# Mutating a minibinder against fructose-6-phosphate aldolase

The target is fructose-6-phosphate aldolase, or a part of it: MGNFIIIKKMDFMYIIKVKGKAKIPDYIQIRDENFVLVAYFRADRPMKNVEKFGLDGKEEALEALIKELPFGKLQKLEL

The starting binder: DILLEMIKRFIEGVERGELTNEGLFFVAIYLQIQGLPPTEEEVIKLAKKMTKEEAKKIAEKVMKYLND

Folding the sequences together gives this model.
């Protein structure tokens, strides 16, 4: 199989929204099932390169999920 | 609780002198709550030099912040 998507072998990912302090904004961390960092970005900026971690076509769903995420709770990413 | 399991793995990794994904997670959040940019370079710098006691304090501060 020559498809790079298959090589990820990820069962699921984790997501957490971390509340910012002072001049540091809120951030999102997405990590794989082994807690390897998949993506790390400001919660208030649209994700544009989601294909890099297997979320092609789910940009709007991800953005909506992020708006509703509770702060400080590490949970499975479900889109 | 998954965060409690991650703390355990973080502390055990520090005891072995090992840089773990769980450690990078807590250190990144720690830098963020200290008002510092949580860049990969700064996260790795701190993670490489911290003691077990520092790691426990970092985990405690992060958990308090996340639960606040």
């Amino acid at each position: 199989m020559g498809n790079f998507i298959i090589i990820k072998k990820m069962d699921f990912m984790y997501i957490i929204k971390v509340k910012g302090k002072a001049k540091i904004p809120d951030y999102i961390q997405i990590r794989d099932e082994n807690f390897v960092l998949v993506a790390y970005f400001r919660a208030d900026r649209p994700m544009k390169n989601v294909e890099k971690f297997g979320l092609d076509g789910k940009e709007e769903a991800l953005e909506a999920l992020i708006k509703e995420l509770p702060f400080g709770k590490l949970q499975k990413l479900e889109l | 609780d998954i965060l409690l399991e991650m703390i355990k793995r973080f502390i055990e990794g520090v005891e072995r002198g090992e840089l773990t994904n769980e450690g990078l997670f807590f250190v990144a959040i720690y830098l963020q709550i200290q008002g510092l940019p949580p860049t990969e370079e700064e996260v790795i710098k701190l993670a490489k030099k911290m003691t077990k006691e520092e790691a426990k304090k970092i985990a405690e501060k992060v958990m308090k912040y996340l639960n606040d």

Every structure and every verdict on binding here comes from computation, not measurement.

## The binder's helices and the target's strands

What does R9A do in the binder's first helix, where the arginine only grazes target F35?

Computed binding holds about level, and the starting design remains the incumbent, the best so far. A9 makes no lasting contact, which suggests the arginine adds little.

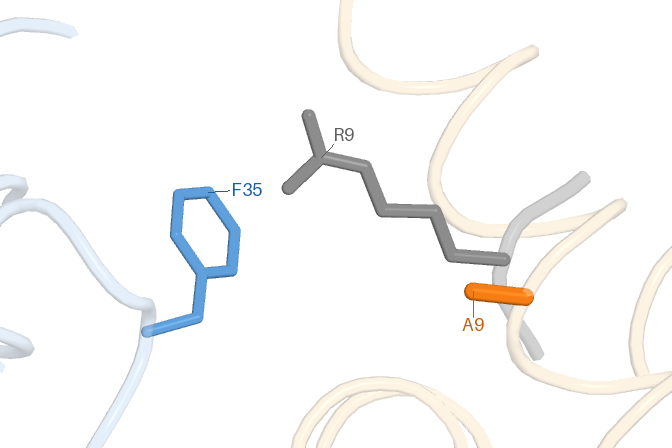
R9A beside target F35, with the old side chain gray, the new one orange and the target blue. The close-ups each come from a single predicted structure, whose polar contacts are dashed; a bond that most other predictions lack is treated as absent in the text.

How does I29D fare in the second helix, where the isoleucine rests on target strand residue V18?

It is a poorer predicted binder and cannot be placed reliably. A likely reason is that charged aspartate sheds water at a cost that a nonpolar valine cannot repay.

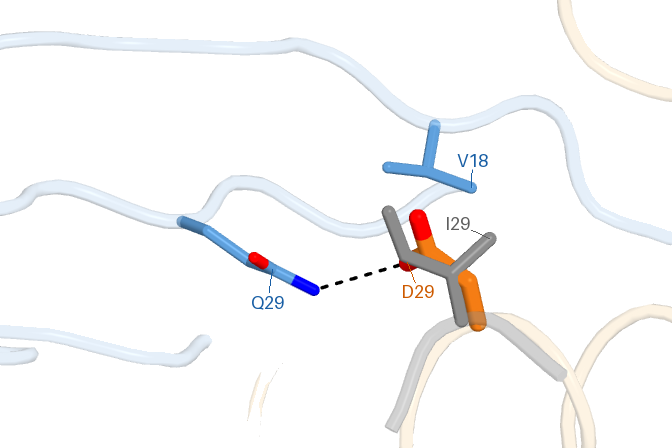
I29D with target V18 and Q29.

What if I33W, at a helix position brushing target K21, joins P38Y, at a loop proline lying against target Y40?

Computed binding goes down, and no dependable pose emerges. Either larger ring could crowd the interface, or losing proline could loosen the loop.

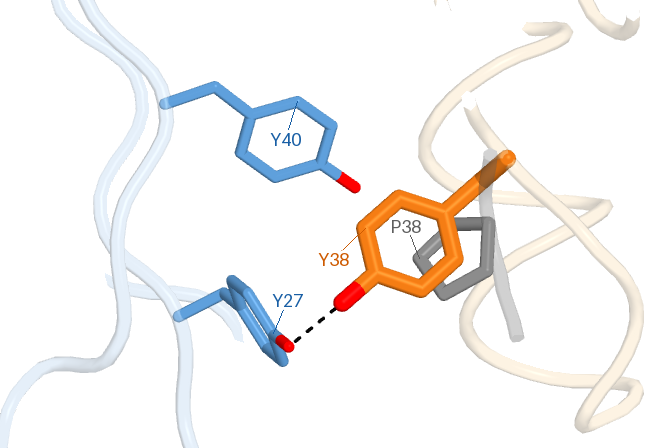
P38Y with target Y27 and Y40.

Binder N21 makes a backbone hydrogen bond to target R31 and leans on target F35 and V36, while binder A28 skims target Q29 and Y40. What follows from N21W with A28E?

The pair gives a poorer predicted binder of uncertain placement. Added bulk or added charge could be responsible.

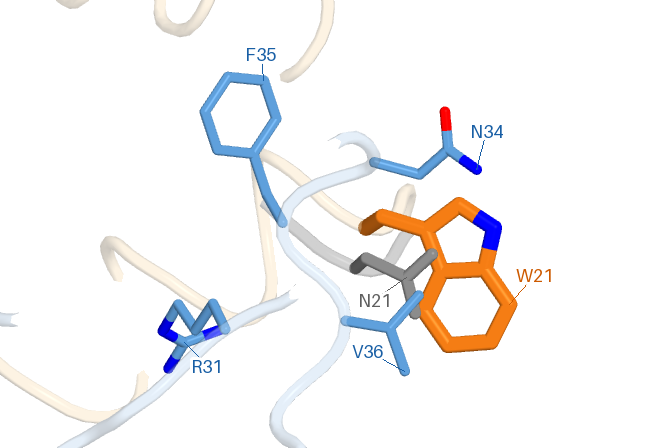
N21W among target R31, N34, F35 and V36.

What about I2M with I29S, replacing one isoleucine that meets target Y14, F35 and L74 and another that meets target V18?

Computed binding drops, with no trustworthy pose, so the starting design is still the incumbent. A polar residue may again suit target V18 badly, though methionine could share the blame.

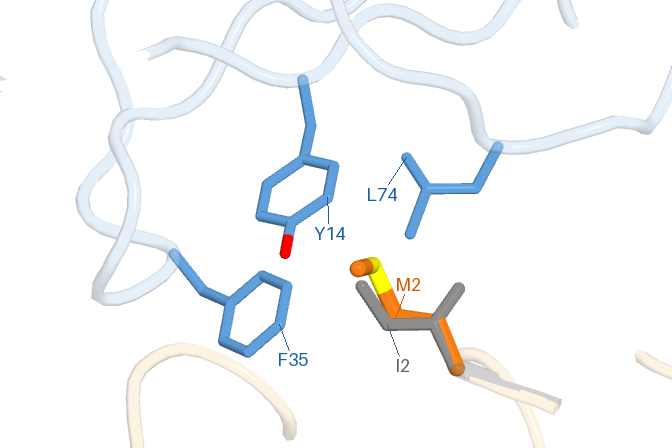
I2M laid onto the earlier design's pose, with target Y14, F35 and L74.

## The second helix and positions outside the interface

Binder L24 lightly touches target R31, as binder A28 does target Q29 and Y40. What comes of L24K with A28S?

This is a far better predicted binder and becomes the incumbent. S28 hydrogen-bonds to target Q29, K24 only grazes target R31, and binder N21 loses its backbone bond to that arginine. A small hydroxyl plausibly suits the glutamine's amide, but this step cannot credit either mutation alone.

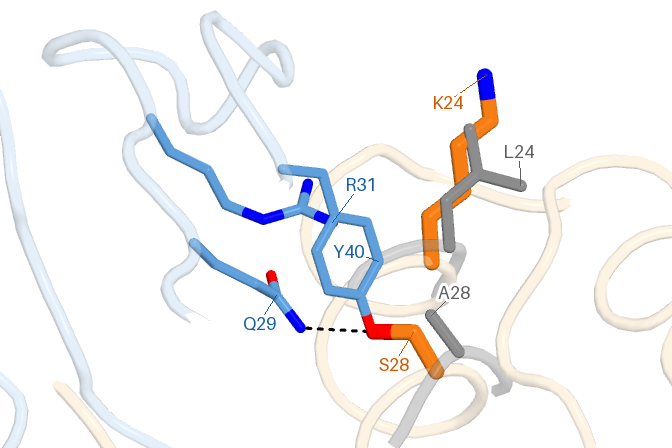
A28S and L24K with target Q29, R31 and Y40.

Does T39S matter, in a binder loop where the threonine has no stable target contact?

Computed binding goes up, and the mutation is kept. S39 also stays clear of the target, but binder S28 now rests against target Y40. Removing a methyl group may let the loop and neighbouring helix settle differently.

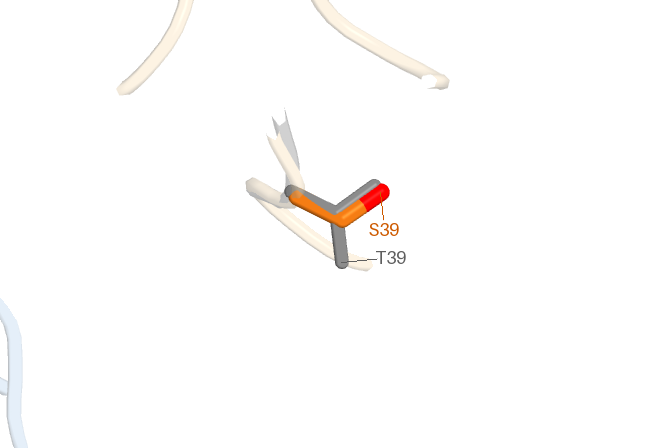
T39S, with no target residue near enough to draw.

What happens with I7V in the first helix and D68Q at the binder's end, where neither original residue steadily touches the target?

The result is a better predicted binder, and both mutations pass into the incumbent. Neither new residue makes a lasting target contact, so the contacts leave the gain unexplained.

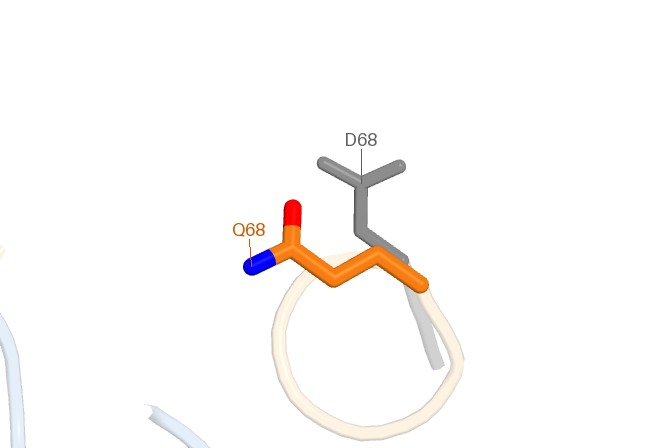
D68Q, with no target residue close enough to show.

## The face against the target's strands

Binder N21 now hydrogen-bonds to the backbone of target N34 and lies against target F35 and V36, while binder K24 skims target R31. How do N21M and K24Y fare together?

Computed binding falls sharply, and the binder has no reliable placement. Methionine lacks asparagine's hydrogen-bonding amide, which may matter, although the tyrosine could also interfere.

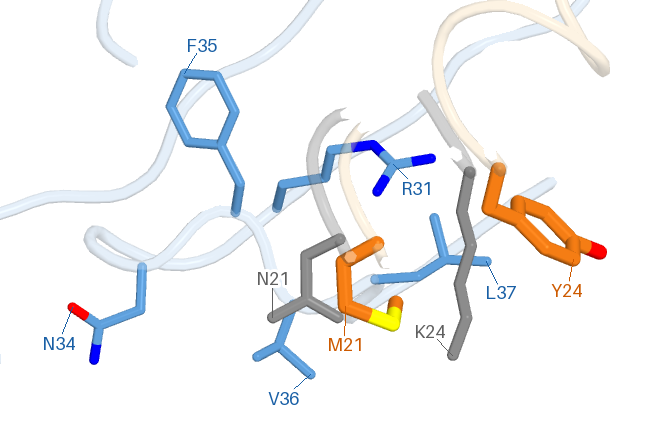
N21M and K24Y with target R31, N34, F35, V36 and L37.

What does F25R do, where the binder's phenyl ring sits against target I16, R31 and L74?

It makes a far poorer predicted binder with no convincing pose. Arginine probably fits badly because it brings positive charge beside two nonpolar side chains and another arginine.

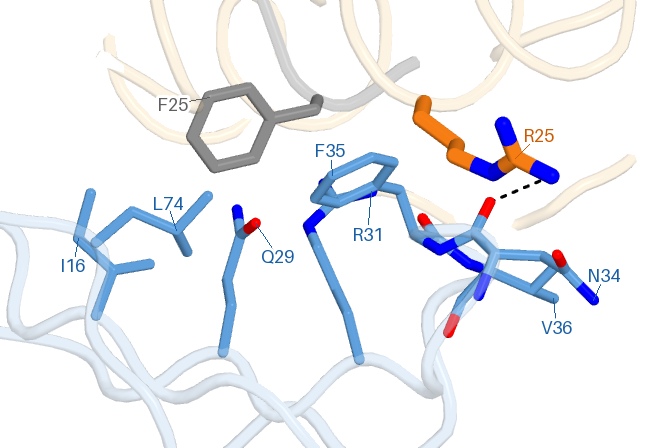
F25R amid target residues including I16, R31 and L74.

How does I29F compare with the isoleucine that rests on target V18?

Computed binding goes down steeply. F29 reaches target V18 and Q29, and the pose shifts. Binder I2 and L3 gain contact with target L74, but binder I2 and N21 leave target F35, and N21 touches target N34 without its former hydrogen bond. The ring seems too bulky to preserve the fit, so nonpolar character alone appears insufficient.

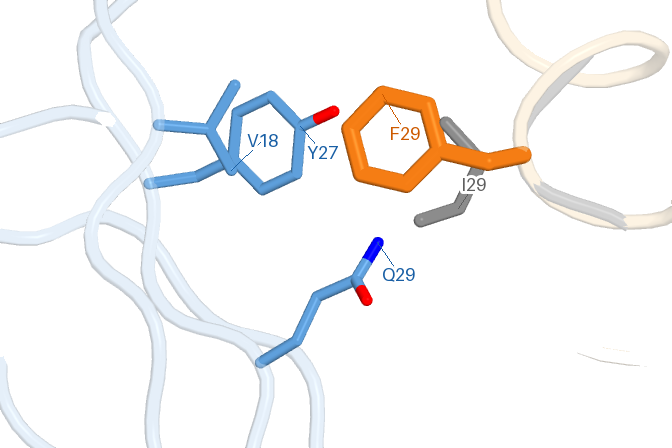
I29F with target V18, Y27 and Q29, the old binder laid onto the new pose.

Binder S28 hydrogen-bonds to target Q29, and L66 in the binder's fourth helix touches target G72. What results from S28A with L66F?

The design is a much poorer predicted binder. A28 merely brushes target Q29 and R31, F66 meets target I16 and G72, and binder M6 loses target L74. The missing serine bond is a plausible cause, but the larger ring may contribute.

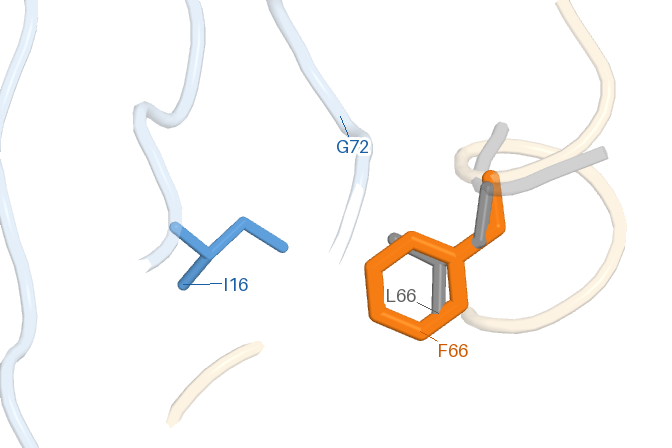
L66F with target I16 and G72.

## The target loop around K19 and K21

Binder I33 grazes target V18, K19 and K21, while binder Y65 lies against target V18 and G72 and hydrogen-bonds to the backbone of target K19. What do I33Y and Y65F bring?

They send computed binding far down. Y33 rests on target K21 and makes a backbone hydrogen bond to it, but F65 has no stable contact. Binder L3 gains target L74, while binder F25 loses it, binder P37 leaves target I24, and binder Q32 loses its bond to target P25. Removing the hydroxyl at position 65 may release an anchor, though this step does not isolate it.

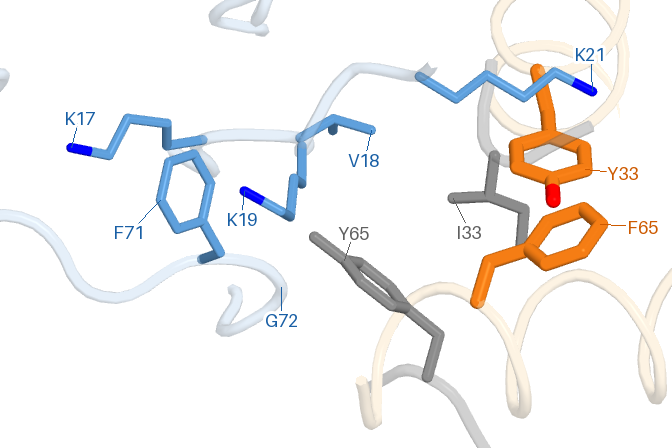
Y65F and I33Y with target residues including V18, K19, K21 and G72.

What of G35P, at a binder loop glycine just touching target K21 and I24?

A far poorer predicted binder results. P35 holds no steady contact. Binder L66 gains target I16, but binder Q32 loses its bond to the backbone of target V18, and binder N21 and F25 leave target V36 and L74, respectively. Proline may forbid a backbone shape that glycine allows.

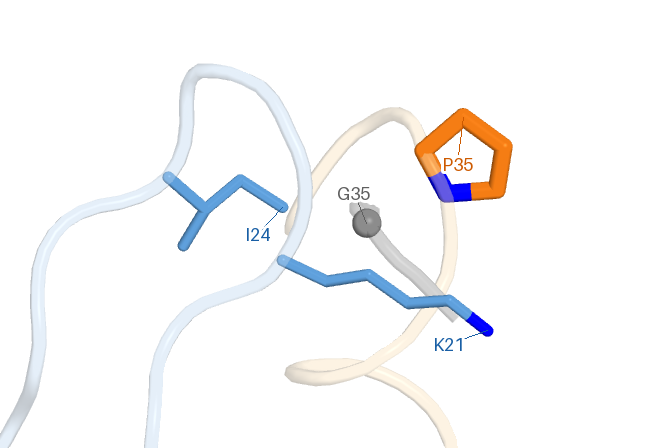
G35P beside target K21 and I24.

How does Y65I fare alone, replacing the tyrosine that meets target V18 and G72 and bonds to the backbone of target K19?

Computed binding drops a long way. I65 makes no lasting contact and binder N21 loses its bond to target N34, although binder Q32 gains target G20 and binder P38 forms a backbone bond to target Y40. Neither replacement at position 65 holds on to the target, suggesting that tyrosine's reach and hydroxyl work together.

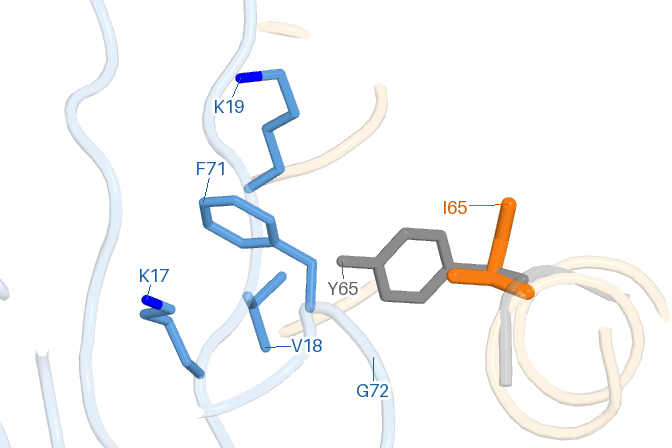
Y65I with target K17, V18, K19, F71 and G72.

## The patch around target R31

What happens when K24L and S39T restore two starting residues, replacing a lysine that skims target R31 and a serine with no steady contact?

This is a much poorer predicted binder. L24 rests on target L37, and T39 stays out of contact. Binder F25 gains target F35, while binder I2 loses it and binder M6 loses target L74. The earlier gain from T39S suggests its reversal contributes, leaving the lysine's share uncertain.

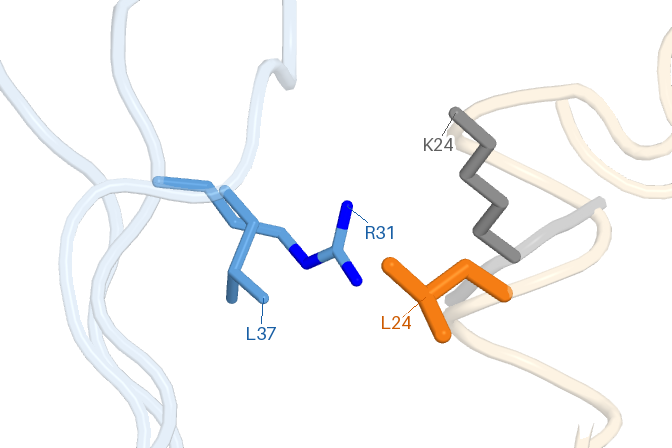
K24L with target R31 and L37.

What does F25W do, where phenylalanine lies against target I16, R31 and L74?

Computed binding goes down sharply. W25 keeps target R31 and L74 but trades target I16 for F35, which binder I2 no longer touches. The larger ring probably fits this patch less well and disturbs its neighbours.

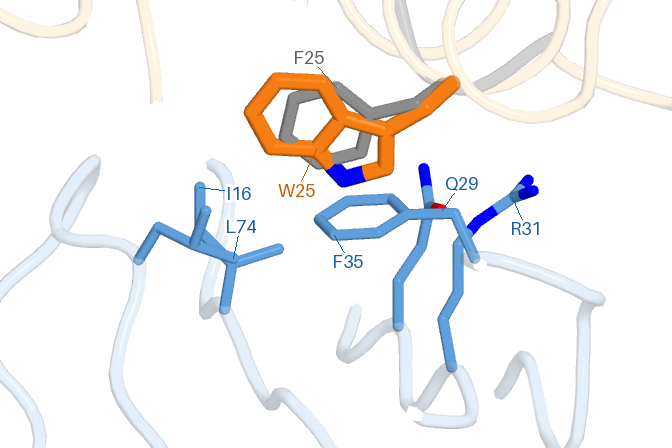
F25W with target I16, Q29, R31, F35 and L74.

## The whole interface

The best design carries I7V, L24K, A28S, T39S and D68Q, and is a far better predicted binder than the start, with a confidently modelled interface: DILLEMVKRFIEGVERGELTNEGKFFVSIYLQIQGLPPSEEEVIKLAKKMTKEEAKKIAEKVMKYLNQ

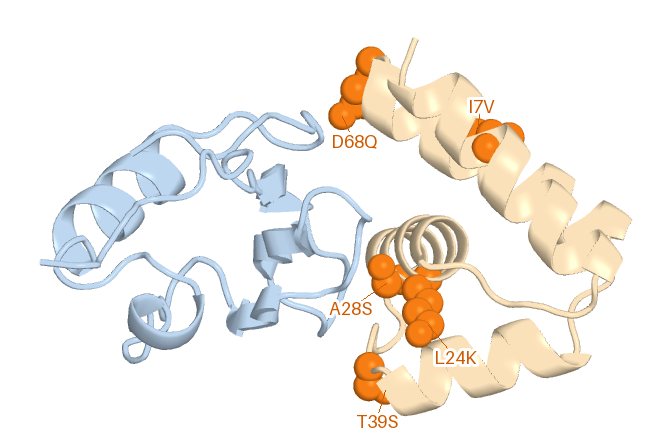
The final complex, with the target pale blue, the binder pale orange and side chains that differ from the start as orange spheres.

The predictions favor closely sized nonpolar side chains on the binder's second helix: phenylalanine at 25 against target I16, R31 and L74, and isoleucine at 29 against target V18. Binder I2 and M6 extend this surface across target Y14, F35 and L74, binder P37 and P38 cover target I24, Y27 and Y40, and binder L66 meets target G72.

Around these, they favor hydrogen-bonding side chains: tyrosine at 65 for the backbone of target K19, asparagine at 21 for that of target N34, glutamine at 32 for those of target V18 and P25, and serine at 28 for target Q29. Of these, only Y65 is tested alone, and Q32 is never mutated. The binder's loop does best with glycine at 35 and serine at 39, while the individual worth of binder V7, K24 and Q68 is unresolved.

The predictions argue against charge or larger rings at binder positions 25 and 29, proline at 35, and replacing the tyrosine at 65. They also caution against counting on new contacts, since computed binding repeatedly falls when these come at the expense of established ones.